# Shaping a nanobody against ribosomal protein uS10

The target was bacterial small ribosomal subunit protein uS10: MSQKIRIKLKSYDHMLLDKSAEKIVKAVKATGAMVCGPIPLPTHKRIFTVNRSTFVNKKSREQFELSSYKRLIDIYNASKQTVDALTKLEVSSGVEINVKL

The starting nanobody, numbered sequentially along its chain, was: DVQLVESGGGLVHPGGSLRLSCAASGRSISTYSMGWFRQAPGKDREFVAAILTINLFPYYADSVQGRFTISRDNDKNSVYLQMNSLKPEDTAVYYCAALKNSFGIHNPSNAKYWGRGTQVTVSS

A model of the two together, with the target as the first chain:
């Protein structure tokens, strides 16, 4: 009867991710569907160490952090109008979107 | 990966009909939203039609609404575009596409896989 849609968002840019999540939630709410989220999921961090051997008397290592941020949006009572809104919605290329039923 | 091959293009007179086929290989298309795009000479690739996995409902560009019909046959791993009442403005290379998701389906940058295209020419 009513449709549940689960959307997972992933990005290395947490500001872009939150903007995209807000955009999705706003569009979905305008169609009358019920929204839970955006729910933050555990951040996946990778730490890279680079030796700066090009400096005289090198005593330091630089560490670079690459964090993958995730958000979950659950949509309940999704209608045809809800799906129509999603098809027209443009989301930044820097945000990876997975949609599940 | 998915490979897409379009067929069925050709030359027709205005008011005529053509049926385009898109055969997929490598992977089942049952999990992909599928679409058709077209590119006229000197223009950007534009959305024509899509059929989504999440609601199985067809979506059409305003310029083709009521004249074109998209369908899919998951058993044959194929997507079709029935084009009726063709106009000279419909002249273009037509591309089959497998979409990344159900968002922004009108934007060609949201397609994950493209076919090579098939030429459709509508002229007197």
């Amino acid at each position: 009867m009513s449709q549940k849609i689960r959307i997972k968002l992933k990005s290395y840019d947490h500001m872009l991710l939150d903007k995209s999540a807000e955009k999705i939630v706003k569009a979905v709410k305008a169609t009358g569907a019920m929204v839970c989220g955006p729910i933050p999921l555990p951040t996946h961090k990778r730490i890279f160490t680079v030796n700066r051997s090009t400096f005289v008397n090198k005593k330091s290592r630089e560490q670079f952090e690459l964090s993958s941020y995730k958000r979950l949006i659950d949509i309940y009572n999704a209608s045809k109008q809800t799906v129509d809104a999603l098809t027209k919605l443009e989301v930044s290329s820097g945000v990876e979107i997975n949609v599940k039923l | 990966d998915v490979q897409l091959v379009e067929s069925g293009g050709g030359l027709v007179h205005p008011g005529g009909s053509l049926r385009l086929s898109c055969a997929a290989s490598g992977r089942s298309i049952s999990t992909y939203s599928m679409g058709w795009f077209r590119q006229a000479p000197g223009k950007d690739r534009e959305f024509v039609a899509a059929i989504l996995t999440i609601n199985l409902f067809p979506y059409y560009a305003d310029s083709v609404q009521g004249r074109f019909t998209i369908s899919r046959d998951n058993d044959k791993n194929s997507v079709y575009l029935q084009m009726n009442s063709l106009k000279p403005e419909d002249t273009a290379v037509y591309y089959c596409a497998a979409l990344k998701n159900s968002f922004g389906i009108h934007n060609p940058s949201n397609a994950k896989y493209w076919g090579r295209g098939t030429q459709v020419t509508v002229s007197s």

Every structure and binding outcome here came from computation, not from measurement.

## The nanobody loops around target Thr87

We began with two nanobody mutations together, Leu52→Lys in CDR2 and Ile105→Leu in CDR3. Computationally, this binder compared unfavorably with the starting design, which remained the incumbent. Leu52 had grazed target Val83 and Thr87, while Ile105 had rested against Thr87 and shared a backbone hydrogen bond with it. The variant could not be placed reliably, so neither change could be singled out.

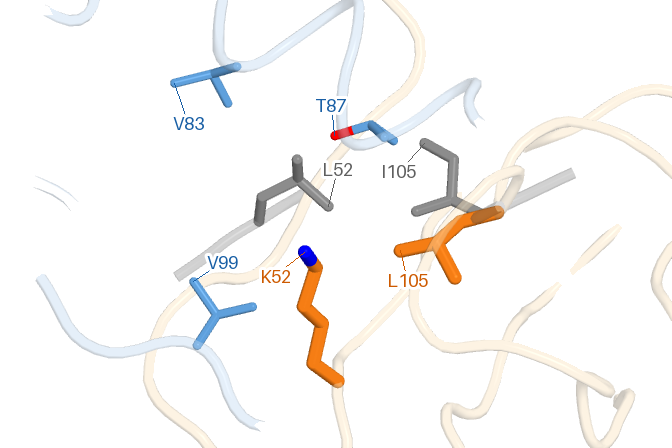
Leu52→Lys and Ile105→Leu near target Val83, Thr87 and Val99, with old side chains gray, new ones orange and target residues blue. In every panel, a dashed line is a polar contact in that particular model; the text goes by what most predictions agree on, which may be fewer bonds.

The Gly104→Pro mutation compromised predicted affinity. Glycine had made backbone hydrogen bonds with target Thr87 and Leu89, and with proline no dependable complex emerged. Proline lacks an amide hydrogen and restricts the backbone, either of which could have upset that pairing.

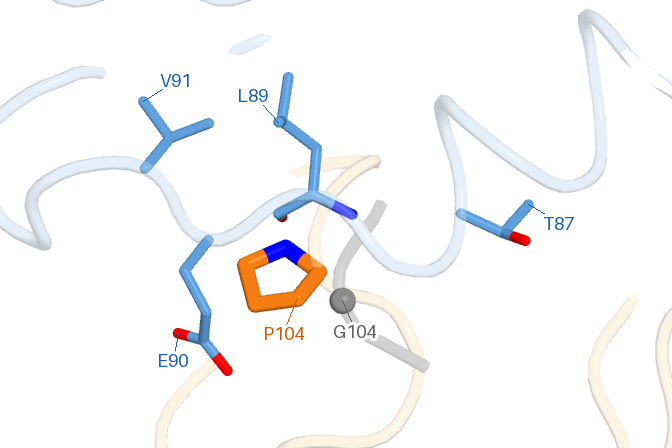
Gly104→Pro beside target Thr87, Leu89, Glu90 and Val91.

The short version for Ser102→Lys: worse predicted binding. Serine had brushed target Leu86 and Thr87, whereas the lysine variant had no clear docking position. A long, charged side chain may have been a poor match for the nonpolar surface around Leu86.

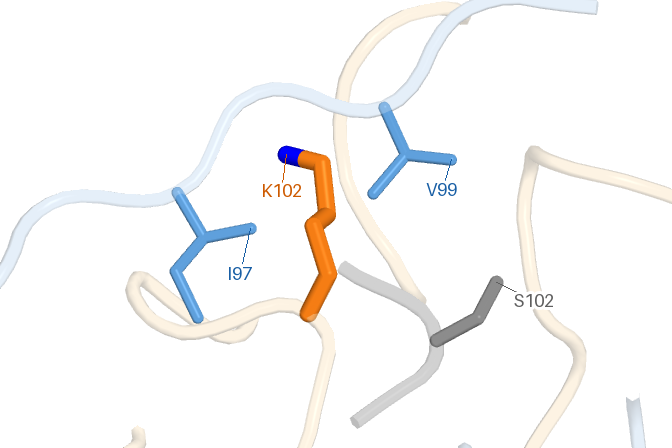
Ser102→Lys near target Ile97 and Val99.

Modelled binding by the Gly104→His variant trailed that of the incumbent. Where glycine had paired with the backbone of target Thr87 and Leu89, there was now no trustworthy arrangement to inspect. Perhaps a bulky ring was hard to fit so close to the target's main chain.

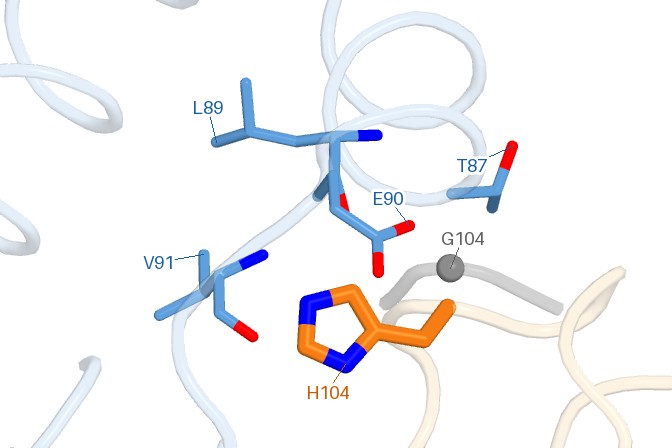
Gly104→His beside target Thr87, Leu89, Glu90 and Val91.

Following His106→Tyr, the binder was expected to hold the target more tightly, and it became the incumbent. Histidine had only skimmed target Thr87 and Lys88, but tyrosine settled against both. Its longer aromatic side chain plausibly covered more of the threonine and of the lysine's hydrocarbon stem.

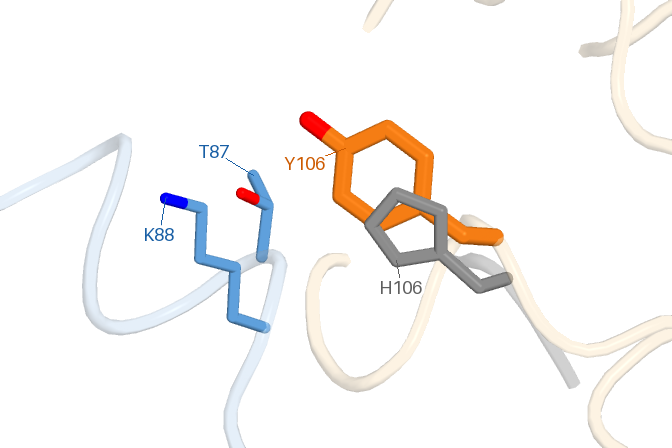
His106→Tyr with target Thr87 and Lys88.

## CDR2 and the neighboring CDR3 contacts

When we introduced Leu52→Ile and Tyr59→Lys, what we saw was looser predicted binding. Ile52 gained packing against target Thr87, and Lys59 formed a salt bridge with target Asp84. But the tyrosine's hydrogen bond to Asp84 and its packing on both residues disappeared, and binder Phe103 lost touch with target Val91. The new contacts apparently did not repay those losses.

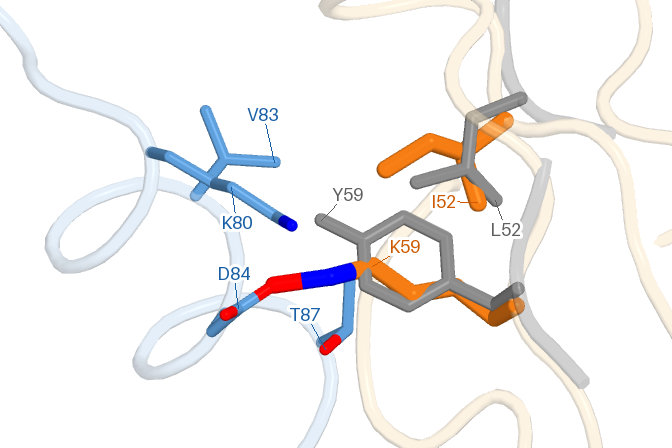
Leu52→Ile and Tyr59→Lys near target Lys80, Val83, Asp84 and Thr87.

Computationally, the binder carrying Ile54→Thr and Ile105→Leu bound far less favorably than the incumbent. Ile54 had occupied a nonpolar patch of target Val83, Val99 and Leu101, and Ile105 had leaned on target Thr87. No convincing complex remained. A smaller, polar threonine probably suited that patch poorly, though this step did not separate the mutations.

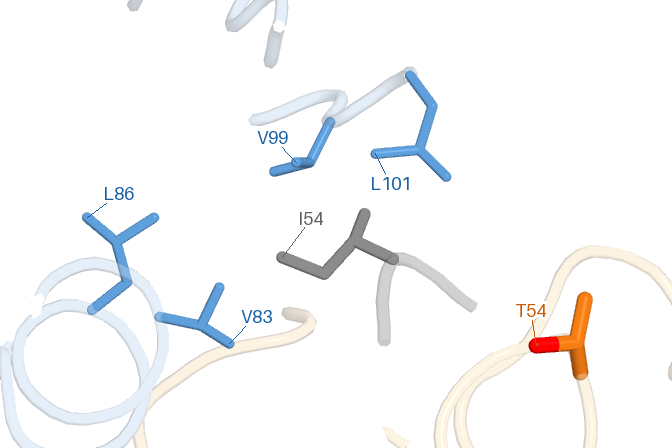
Ile54→Thr, with the variant laid onto the earlier design's pose, near target Val83, Leu86, Val99 and Leu101.

The Gly104→Asn mutation left predicted affinity about the same and was not kept. Asparagine preserved the backbone hydrogen bonds to target Thr87 and Leu89 and added contact with target Glu90. So glycine was not essential here, but the extra contact brought no evident gain.

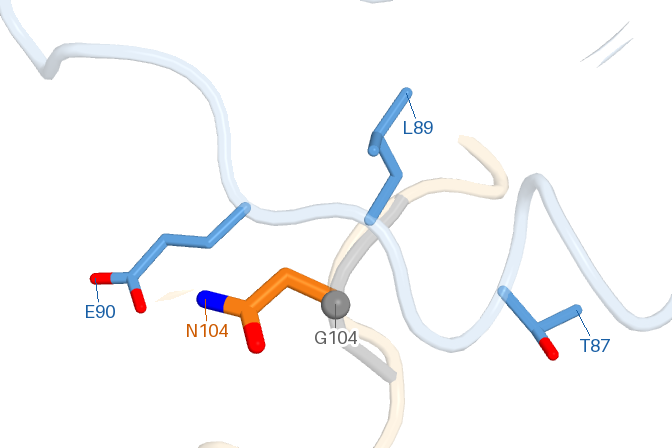
Gly104→Asn beside target Thr87, Leu89 and Glu90.

The short version for Phe57→Leu with Ser102→Ile: much better predicted binding, and both were carried forward. Phe57 had no stable contact in the incumbent, whereas Leu57 reached target Lys80. Ile102 replaced serine's glancing touch with packing against target Leu86 and Val99, although binder Ile54 gave up Val99. Covering those nonpolar residues was a plausible benefit, but the credit belonged to the pair.

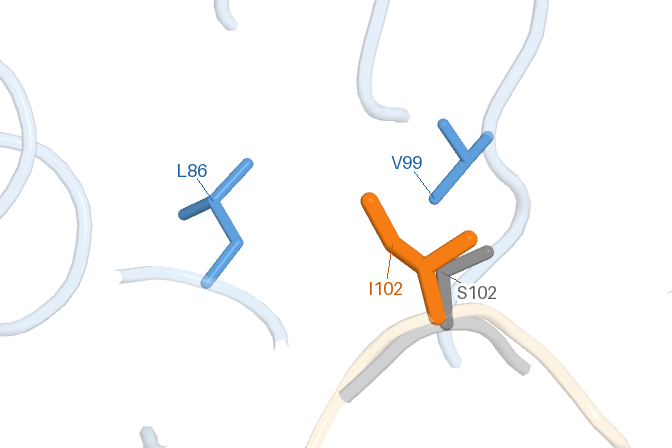
Ser102→Ile with target Leu86 and Val99.

## CDR3 along target Thr87 to Glu90

Computed binding by the Ile105→Phe variant fell far behind that of the incumbent. Isoleucine had met target Thr87 through both side chain and backbone, and the variant could not be positioned with any certainty. The larger ring may have crowded this close approach.

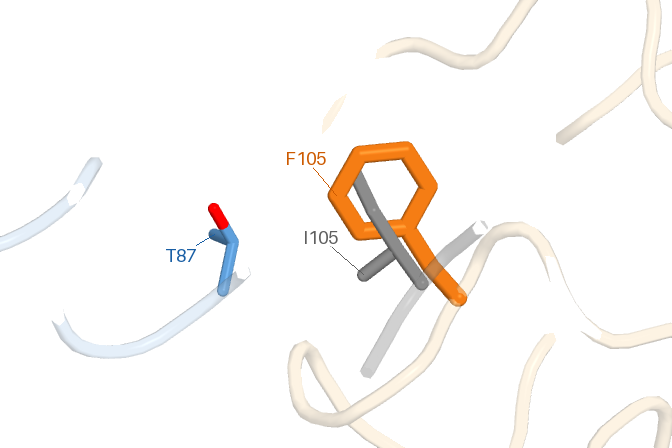
Ile105→Phe beside target Thr87.

Following Gly104→Asn, now tried alongside Leu57 and Ile102, the binder was expected to hold about as tightly as the incumbent. Again the backbone bonds to target Thr87 and Leu89 survived, and again asparagine lay against Glu90. Glycine stayed.

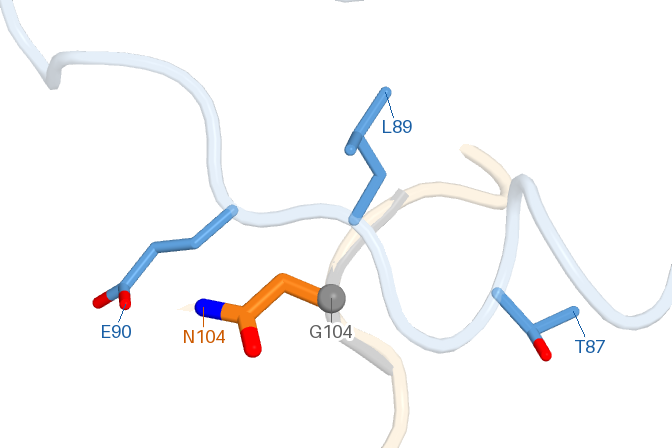
Gly104→Asn with target Thr87, Leu89 and Glu90.

When we introduced Asn107→Lys, the model gave us looser binding. Asparagine had only a marginal contact with target Glu90 in the incumbent. Lysine packed against that glutamate, but no salt bridge appeared despite the opposite charges. These contacts did not explain the decline.

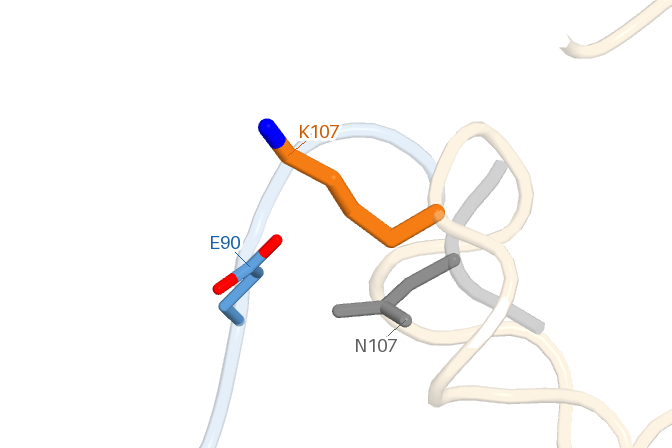
Asn107→Lys beside target Glu90.

## The target helix around Asp84 and its surroundings

Computationally, the binder carrying Tyr59→Phe and Tyr106→Gly compared very unfavorably with the incumbent. Phe59 still lay against target Asp84 and Thr87 but had no hydroxyl to hydrogen-bond with Asp84. Gly106 lost the packing on target Thr87 and Lys88 altogether. Either loss, or both, could have mattered.

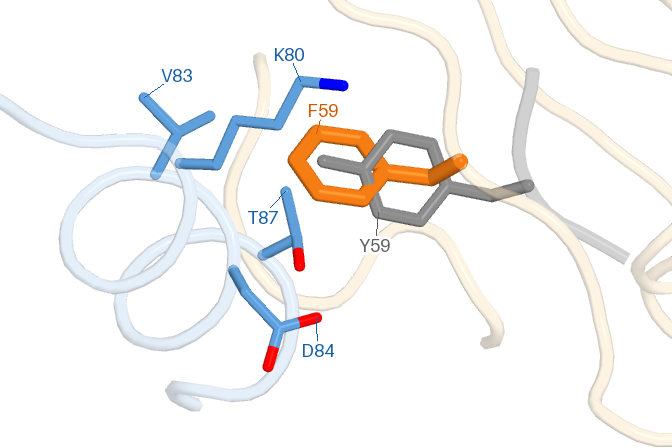
Tyr59→Phe near target Lys80, Val83, Asp84 and Thr87.

Together, the Leu57→Gln and Gly104→Val mutations severely compromised predicted affinity. Glutamine kept leucine's contact with target Lys80. Valine touched target Glu90 and retained the backbone bond to Thr87, but lost the one to Leu89. Branching next to the backbone may have strained that pairing, though the more polar residue at binder position 57 could also have contributed.

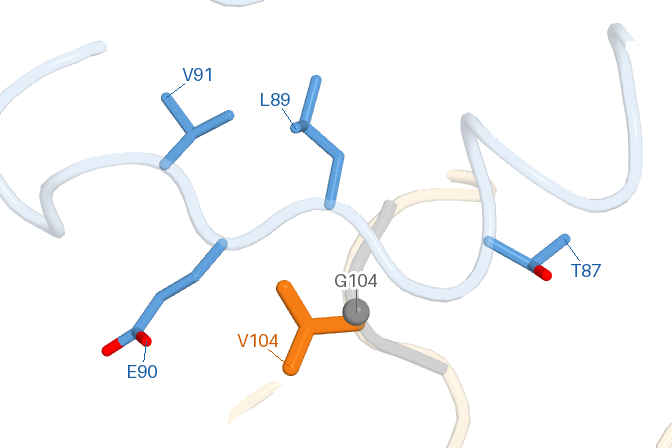
Gly104→Val beside target Thr87, Leu89, Glu90 and Val91.

The short version for Tyr59→Lys with Phe103→Trp: much worse predicted binding. Phe103 had nestled among target Ile7, Ile24, Leu86, Leu89, Val91, Ile97 and Val99, and the variant yielded no reliable structure for the complex. Tryptophan may have been too large for this hydrophobic pocket, but the step also removed the tyrosine that bonded to target Asp84.

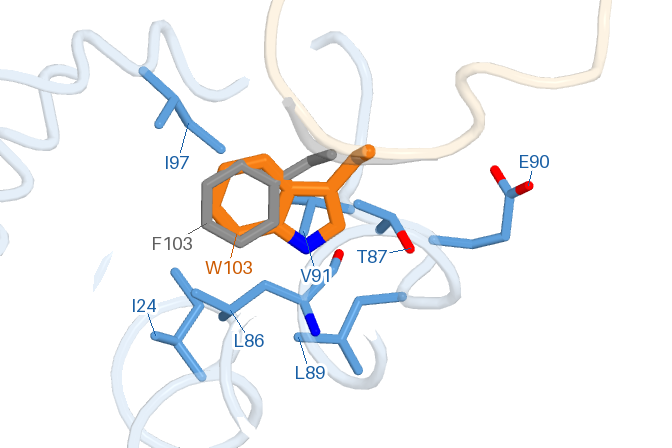
Phe103→Trp among target Ile24, Leu86, Leu89, Val91 and Ile97.

## CDR1 and the contact loops beside it

Predicted binding by the Ser33→Asn variant surpassed that of the incumbent, and the mutation was kept. Neither side chain at this CDR1 position made a lasting target contact. Elsewhere, binder Ile54 gained packing against target Gln3, and binder Leu57 traded target Lys80 for Met1 and Val83. The effect therefore seemed indirect, perhaps a change in how CDR2 sat.

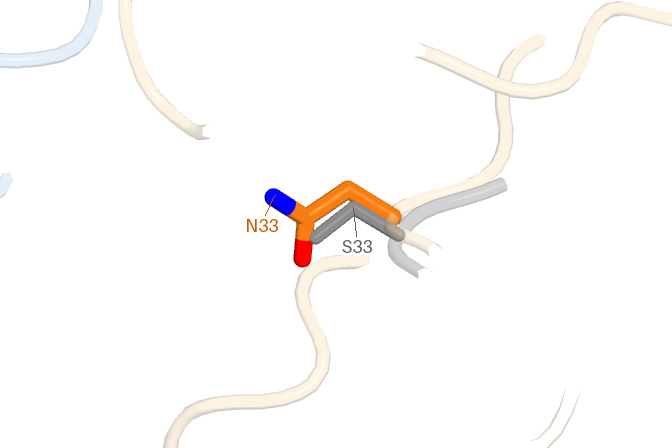
Ser33→Asn, with no target residue near enough to be drawn.

Following Tyr59→Phe and Gly104→Asn, the binder was expected to hold less tightly. Asn104 kept the backbone bonds and touched target Glu90, as before. Phe59 kept its packing but lost the hydrogen bond to target Asp84. Since Gly104→Asn alone had twice been neutral, the missing hydroxyl was the likelier cause.

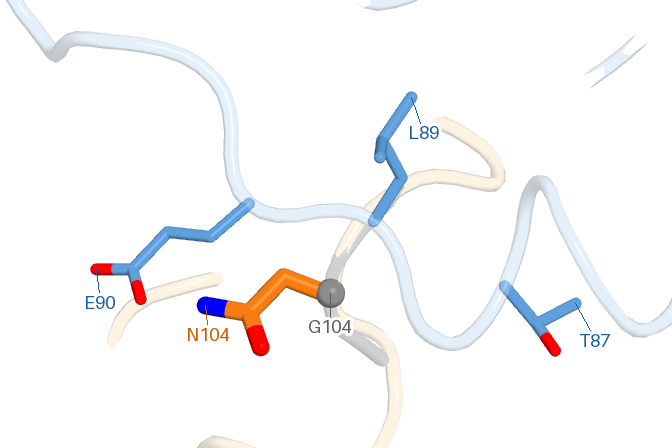
Gly104→Asn near target Thr87, Leu89 and Glu90.

## The target's hydrophobic surfaces

When we introduced Phe103→Leu and Gly104→Ser, what we saw was far looser modelled binding. Leu103 still met target Ile24, Leu86 and Ile97, but no longer reached Ile7, Leu89 or Val91. Ser104 kept the backbone pairing and added a hydrogen bond to the main chain of target Leu89.

Elsewhere, binder Asn101 gained a hydrogen bond to the backbone of target Ile97, binder Tyr106 lost one to target Thr87, and binder Leu57 moved from target Met1 and Val83 back to Lys80. An underfilled pocket was a reasonable reading, although neither mutation was tested alone.

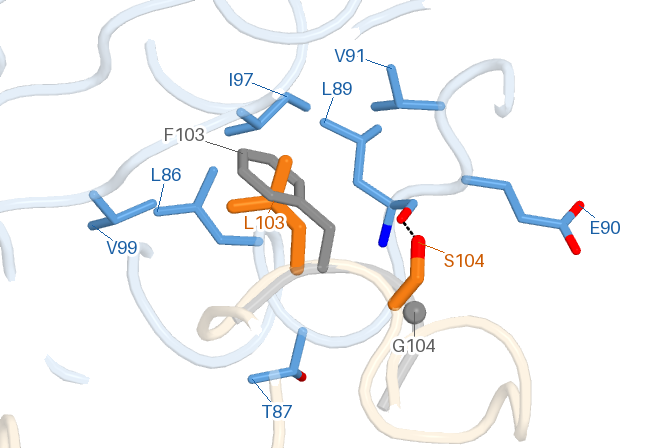
Phe103→Leu and Gly104→Ser near target Leu86, Thr87, Leu89, Val91 and Ile97.

Computationally, the binder carrying Ile54→Leu bound less favorably than the incumbent. Leucine retained contact with target Gln3, Ile5, Val83 and Leu101 but lost Met1, and binder Leu57 came away from target Met1 and Val83. Because leucine and isoleucine are isomers, this suggested that shape mattered here as well as nonpolar character.

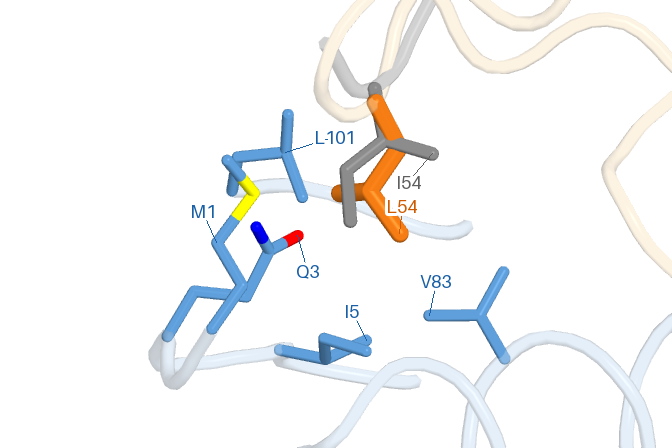
Ile54→Leu among target Met1, Gln3, Ile5, Val83 and Leu101.

## The whole interface

The best design carried Ser33→Asn, Phe57→Leu, Ser102→Ile and His106→Tyr. It was predicted to bind far better than the starting nanobody, with a confidently modelled interface.

Its sequence was: DVQLVESGGGLVHPGGSLRLSCAASGRSISTYNMGWFRQAPGKDREFVAAILTINLLPYYADSVQGRFTISRDNDKNSVYLQMNSLKPEDTAVYYCAALKNIFGIYNPSNAKYWGRGTQVTVSS

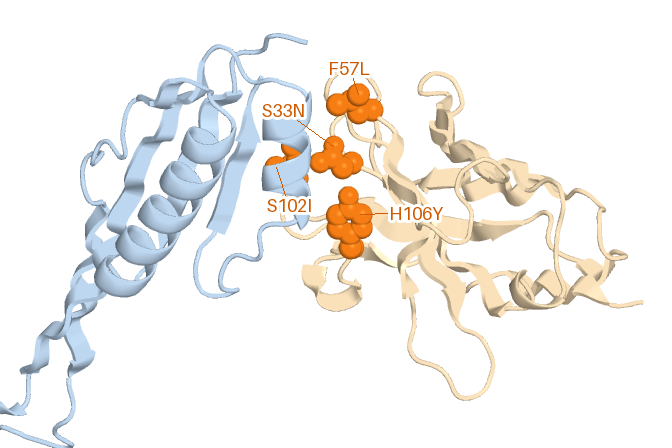
The final complex, with the target pale blue, the binder pale orange and side chains that differ from the start as orange spheres.

So what did this target want? The predictions favored well-fitted nonpolar side chains on the binder: Phe103 in the hydrophobic pocket, Ile102 against target Leu86 and Val99, and Ile54 and Leu57 around target Met1 and Val83. They favored tyrosine at binder position 59, bonding to target Asp84, and at 106, lying on target Thr87 and Lys88. They also favored intact backbone pairing with target Thr87 and Leu89, with glycine or asparagine at binder position 104 and isoleucine at 105. Binder Asn33 helped without any steady contact of its own.

On the binder, the predictions argued against lysine at 102 or 107, proline or histidine at 104, phenylalanine at 105 and leucine at 54. Less directly, through paired mutations, they discouraged resizing Phe103, removing the hydroxyl of Tyr59, stripping the ring from position 106, and placing threonine at 54 or valine at 104.